Mutating a nanobody against a Streptomyces cytoplasmic protein

The target was a cytoplasmic protein from Streptomyces, or possibly one domain of it. Its site was built from strands and loops, with exposed aromatic side chains alongside lysines and arginines.

Target sequence: MNPDDVAAYALDLPEVSEEEPWGPHRPVYKTRGKIFATLAAANTSQPDRLSVKCASALALHLYEQYPAVRPGYGYQGPRWHWITIHLDGTVPDDELAEMISHSWQCVVDGLPGRTAHHRP

Starting nanobody sequence: QVQLQESGGGLVQPGGSLRLSCAASGSILSISAVGWYRQAPGKQREPVAISIGGDDTDYAEPVKGRFTISRDNAQNKVYLQMNSLKPEDTAVYYCWLLDMDEDEHSWGQGTQVTVSS

A model of the two together, with the target as the first chain:
Amino acid sequence: MNPDDVAAYALDLPEVSEEEPWGPHRPVYKTRGKIFATLAAANTSQPDRLSVKCASALALHLYEQYPAVRPGYGYQGPRWHWITIHLDGTVPDDELAEMISHSWQCVVDGLPGRTAHHRP
Amino acid sequence: QVQLQESGGGLVQPGGSLRLSCAASGSILSISAVGWYRQAPGKQREPVAISIGGDDTDYAEPVKGRFTISRDNAQNKVYLQMNSLKPEDTAVYYCWLLDMDEDEHSWGQGTQVTVSS
């Protein structure tokens, strides 16, 4: 998946919007008012890259499995990490899609519903 | 809420250097995108430099190669090293922070940089 494919996948998830708070080429993707994915365009030092939220145990596994997957944004907590994926073609498209959907789900699961019918 | 306080602005000659600092209080910078914007008189506020964490940085085209953003997450500080300053760099410089988890923005009060003979 190239950056355009990533953007299209993220926007096709429920209740997703795109914003560019840092200007062009660094879009953020939000659901329910929270960021779950960011894209950054390649520059002279770094490739095109995707950053997402990831459960801690899964993140530790992904760092070992994929050289392209790295700790992101300097946050790796006990429950979840920001991870950064270099879009260099080494992570399969279905794995990338799962990482994006996982981050979206992490945000959705972290938000209480507006109805009184959900349970903790 | 994160509070931001800039320092290091002032008057400098063309070709000179300044280092801006931004102290964040009551926040964990390790989960925040941080950056510098500037606003010249009669112009819109524009991005200058961003640090999205780790070594992920980017710069506006007019400042590439002259300005360097850095951060010290342990001390909750962000820096902008400005070299080879030009009159066109004259602006109020604002520190900016985005809490990447809560999607909350914080702005500093700004610090004036004046590049003049």

Residues are numbered sequentially along each chain, not by an antibody scheme. At the start, the binder's CDR1 touched target Trp22 and Tyr75, CDR2 paired two aspartates with target arginines, and CDR3 presented a methionine followed by a run of acidic residues. All structures and effects described here were computed from models of the interface, not measured. The starting design served as the first reference.

1. D103E lengthened a CDR3 aspartate that formed a salt bridge with target Lys30, touched Ile35 and lay near the like charge of Glu19. The mutation was predicted to be harmful. The mutant could not be placed reliably on the target, so the cause remained uncertain, but keeping the charge was evidently not enough.

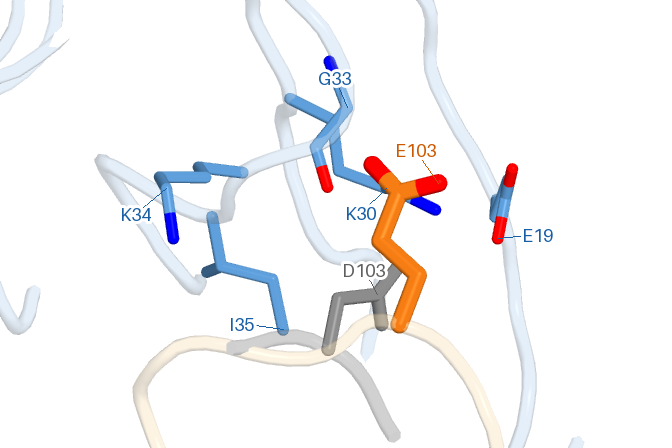
D103E overlaid on the reference pose near target Glu19, Lys30 and Ile35, with the old side chain gray, the new one orange and target residues blue. Only one of the repeated predictions is pictured each time, with dashes for its possible hydrogen bonds; some don't hold up in repeat predictions, and the text doesn't count them.

2. E102D shortened the neighboring CDR3 glutamate, which made a salt bridge with target Lys34. This was predicted to be harmless but brought no gain, and Glu102 stayed. Asp102 only grazed the lysine, suggesting that the salt bridge had contributed little.

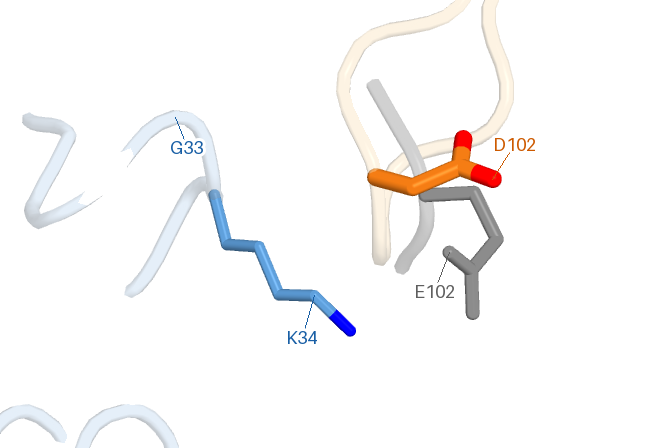
E102D beside target Gly33 and Lys34.

3. D103P put proline in place of the CDR3 aspartate that contacted target Lys30 and Ile35. The predicted effect was harmful, and no dependable model of the complex emerged. Proline removes both the charge and the backbone NH while restricting the loop, and any of these could have mattered.

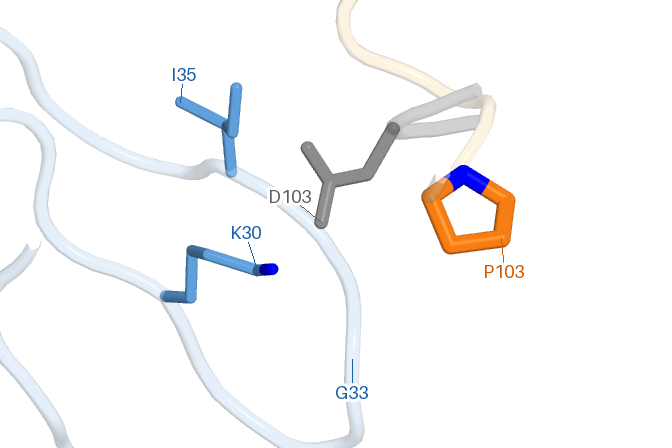
D103P overlaid on the reference pose, with target Lys30, Gly33 and Ile35.

4. M100W replaced a CDR3 methionine that rested against target Ile35, Tyr73 and Trp82. It was predicted to be helpful, and this mutant became the reference. Trp100 kept the contacts with Tyr73 and Trp82 and exchanged Ile35 for Trp22. Binder Asp101 gained contact with target Tyr75 but lost its salt bridge to Lys53, binder Glu102 traded its salt bridge to target Lys34 for a backbone hydrogen bond, and binder Ala33 parted from target Trp22. A broad indole probably suited this aromatic patch well enough to outweigh the losses.

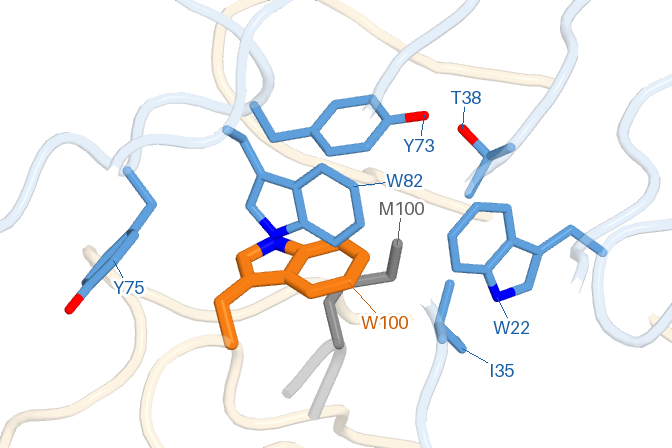
M100W among target Trp22, Ile35, Tyr73, Tyr75 and Trp82.

5. I50L moved the branch point of a CDR2 side chain that touched target Trp22 and Arg26. The prediction was neutral, so the reference kept Ile50. Leu50 held on to Trp22 but not Arg26, which suggested that either isomer supplied adequate hydrophobic contact.

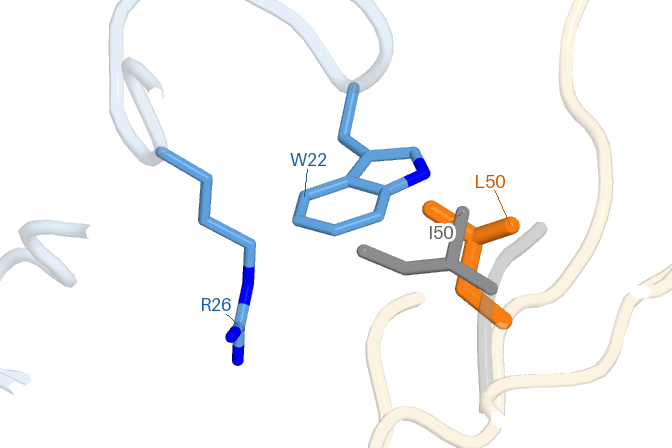
I50L next to target Trp22 and Arg26.

6. D103K reversed the charge of the CDR3 aspartate, which in the current reference leaned on target Lys34, hydrogen-bonded to the Ile35 backbone and formed a salt bridge with Lys53. It was predicted to be very harmful. The mutant's position on the target was uncertain, although repulsion from the two target lysines was a plausible cause.

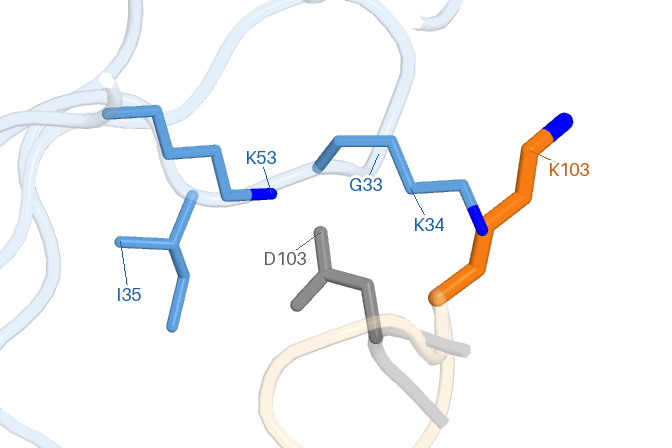
D103K overlaid on the reference pose, with target Lys34, Ile35 and Lys53.

7. D103Y placed an aromatic ring at the same position, where aspartate engaged target Lys34, Ile35 and Lys53. This too was predicted to be strongly harmful, with no trustworthy arrangement to inspect. The bulky ring may have been unable to fit while preserving the hydrogen bond to the target backbone.

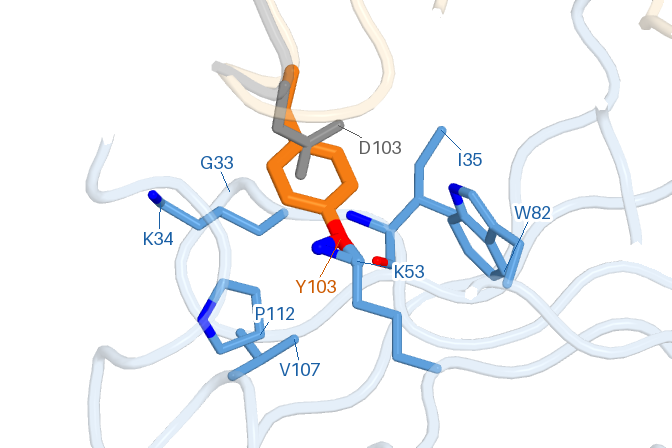
D103Y with target Lys34, Ile35, Lys53 and Trp82.

8. L98P changed a CDR3 leucine that lay against target Trp22. The mutation was predicted to be severely harmful, and the binding geometry was left unresolved. Loss of the leucine's reach toward the indole, a distorted loop, or both could have been responsible.

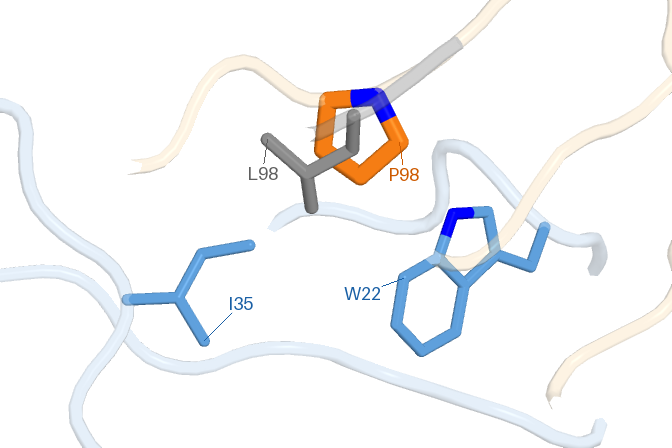
L98P overlaid on the reference pose near target Trp22 and Ile35.

9. G54N/D56L altered two CDR2 residues: Gly54 just brushed target Tyr73, while Asp56 formed salt bridges with target Arg26 and Arg49. Together they were predicted to be very harmful, and the mutant had no convincing placement. Putting a hydrocarbon between two arginines was the obvious suspect, but its effect could not be separated from that of losing the glycine.

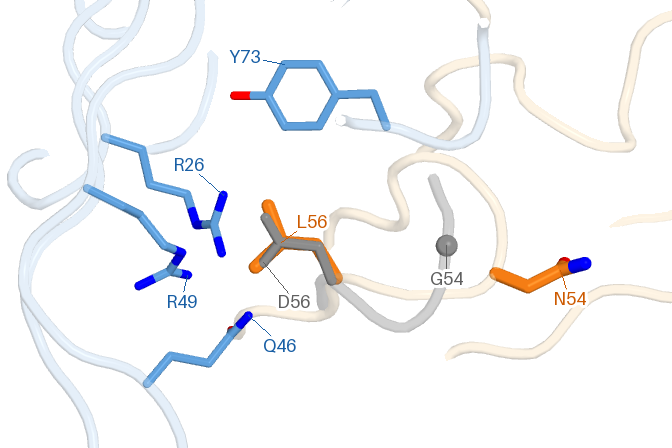
G54N/D56L overlaid on the reference pose, with target Arg26, Gln46, Arg49 and Tyr73.

10. L98V substituted a shorter, beta-branched residue for the CDR3 leucine contacting target Trp22. Although conservative, it was predicted to be highly harmful, again without a reliable complex. Since both valine and proline fared badly, the position probably depended on leucine's length and shape rather than on hydrophobicity alone.

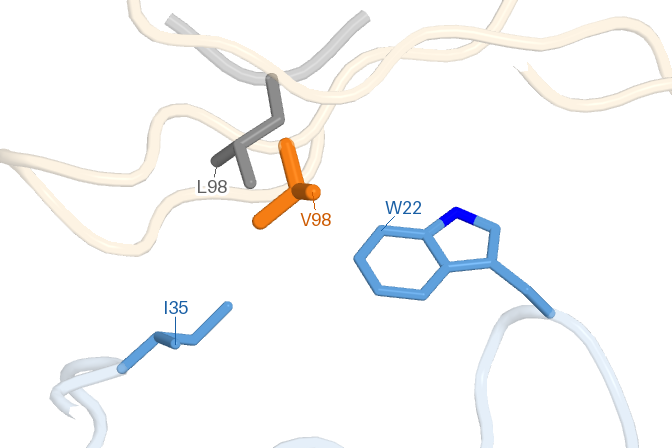
L98V beside target Trp22 and Ile35.

11. D56E extended the CDR2 aspartate that bridged target Arg26 and Arg49. Predicted to be helpful, it joined M100W in the reference. Glu56 kept both salt bridges, while binder Ile50 lost its contact with target Arg26. The longer side chain may have met the arginines at a better angle, though the contacts alone did not explain the gain.

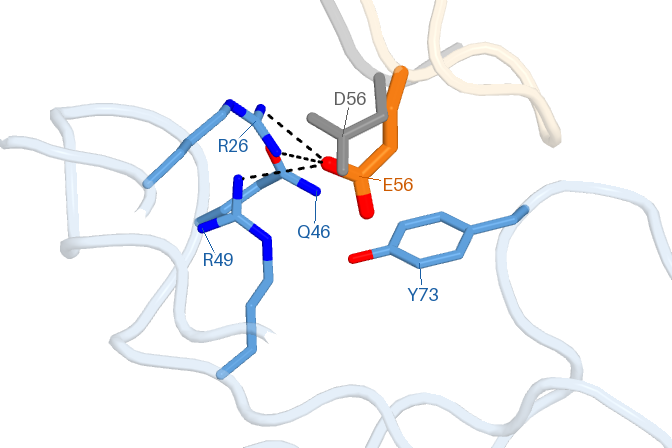
D56E with target Arg26, Gln46, Arg49 and Tyr73.

12. G54A/D58Y changed a CDR2 glycine that skimmed target Tyr73 and Gly74, along with an aspartate salt-bridged to target Arg26. The pair was predicted to be harmless, with no advantage, and was not carried forward. Ala54 made no consistent contact, Tyr58 settled against target Trp22, and binder Glu104 gained a salt bridge to target Lys34. These new interactions may have offset the lost charge pair.

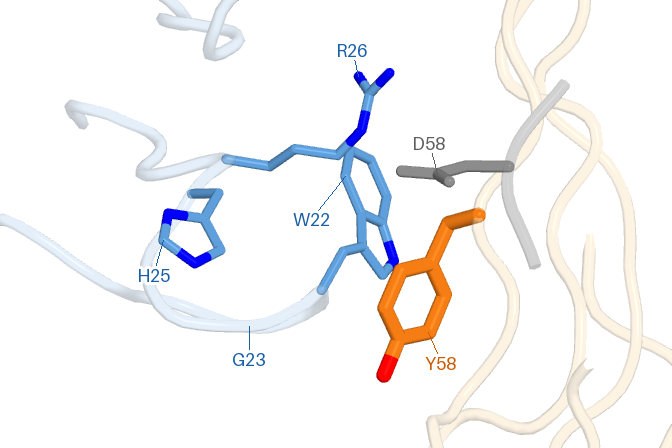
D58Y near target Trp22, His25 and Arg26.

13. G53V/D58G added a branched side chain at a CDR2 glycine in slight contact with target Tyr73 and Gly74, and removed the aspartate paired with target Arg26. The predicted result was very harmful, and no credible bound arrangement was found. Valine might have crowded the target loop, or Gly58 might have given up an interaction with nothing in return; neither mutation was tested alone.

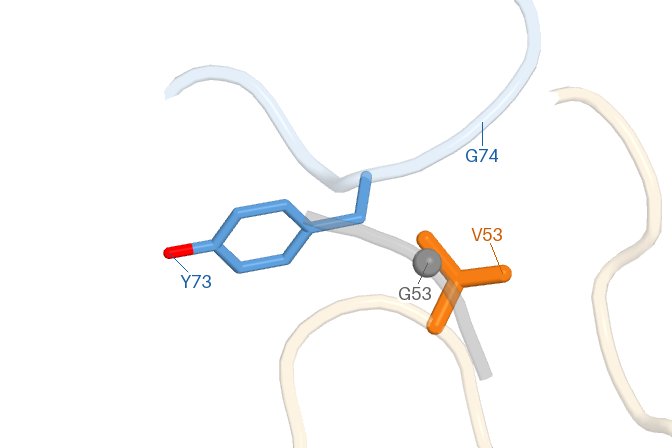
G53V beside target Tyr73 and Gly74.

14. I52F enlarged a CDR2 isoleucine nestled among target Trp22, Arg26 and Tyr73. It was predicted to be very helpful and entered the reference. Phe52 touched the same residues, probably fitting them better because a flat ring can lie against both aromatic and guanidinium groups. In the binder's framework, Tyr37 switched its hydrogen bond from the target Pro21 backbone to Trp22. Binder Trp100 lost contact with that tryptophan, while binder Asp103 gained packing against target Ile35.

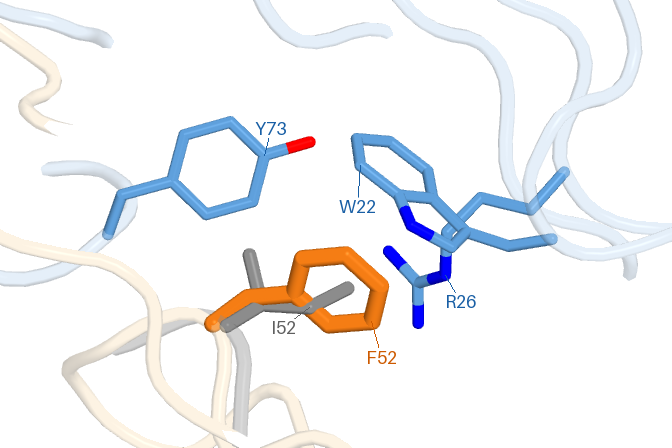
I52F among target Trp22, Arg26 and Tyr73.

15. D58E lengthened the CDR2 aspartate that by now hydrogen-bonded to target His25 as well as pairing with Arg26. This was predicted to be harmful, and Asp58 remained. Glu58 preserved both interactions and added packing against His25, but binder Leu98 lost contact with target Trp22. That loss may have been the cost, in keeping with the earlier sensitivity of position 98.

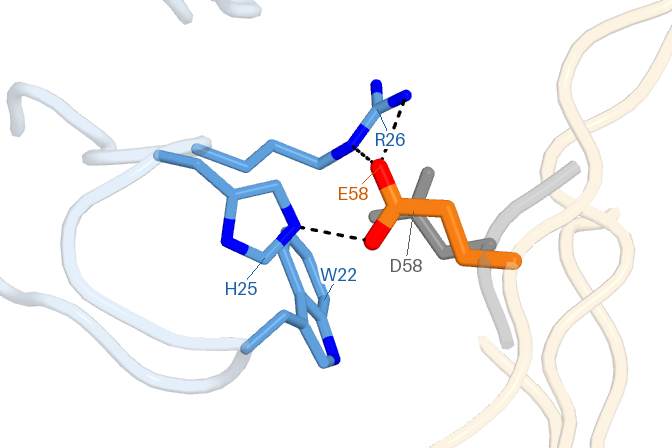
D58E with target Trp22, His25 and Arg26.

16. G53N/D103Q introduced an amide into each of two loops. In CDR2, Gly53 scarcely reached target Tyr73 and Gly74; in CDR3, Asp103 contacted target Lys34 and Ile35 and hydrogen-bonded to the Ile35 backbone, but no longer paired with Lys53. The combination was predicted to be helpful and became the reference. Asn53 lay against Tyr73 and hydrogen-bonded to its backbone, while Gln103 preserved the aspartate's contacts. The new bond was a plausible source of the gain, but neither mutation could be credited separately. In this background, position 103 apparently did not need a charge.

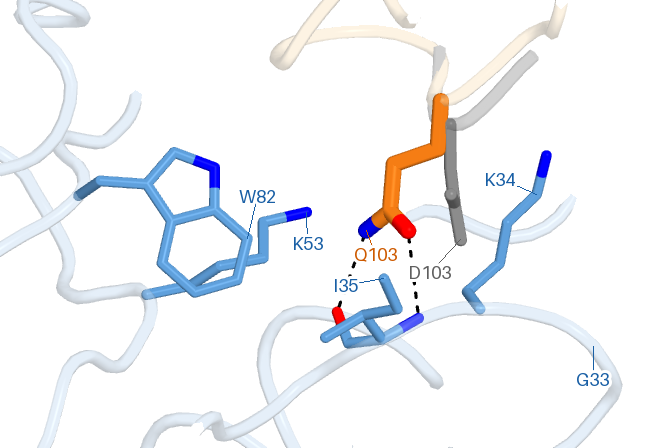
D103Q near target Lys34, Ile35, Lys53 and Trp82.

The best design carried I52F/G53N/D56E/M100W/D103Q. Together these mutations were predicted to be very helpful relative to the start, and the interface was modelled with confidence.

Final nanobody sequence: QVQLQESGGGLVQPGGSLRLSCAASGSILSISAVGWYRQAPGKQREPVAISFNGDETDYAEPVKGRFTISRDNAQNKVYLQMNSLKPEDTAVYYCWLLDWDEQEHSWGQGTQVTVSS

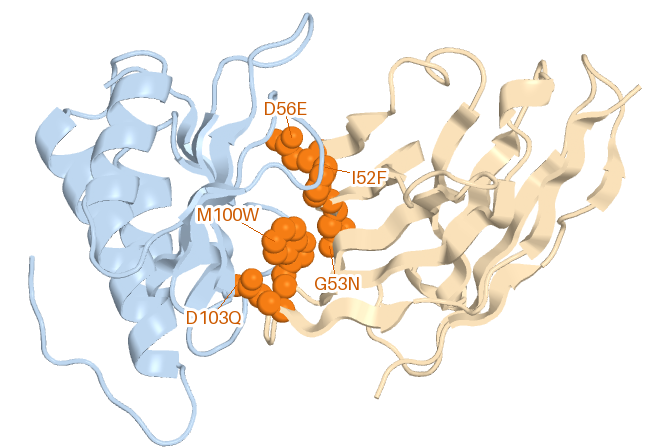
The whole final complex, with the target pale blue, the binder pale orange and the side chains that differ from the start as orange spheres.

Overall, the predictions favored a binder that met the target's aromatic residues with rings of its own: Phe52 against Trp22, Arg26 and Tyr73, and Trp100 against Tyr73, Tyr75 and Trp82. Target Trp22 was a hub, also engaged by binder Tyr37, Pro47, Ile50 and Trp96. The target's arginines were best served by acids of particular lengths, glutamate at binder position 56 and aspartate at 58, although Tyr58 was tolerated alongside Ala54. Asn53 and Gln103, favored as a pair, supplied hydrogen bonds to the target backbone, while binder positions 50 and 102 accepted conservative changes.

The predictions argued against valine or proline in place of binder Leu98, even though it was not among the final contacts, and against glutamate at 58. Glutamate, proline and especially lysine or tyrosine were disfavored at 103, as were the CDR2 pairs that replaced a glycine while turning an acid into leucine or glycine.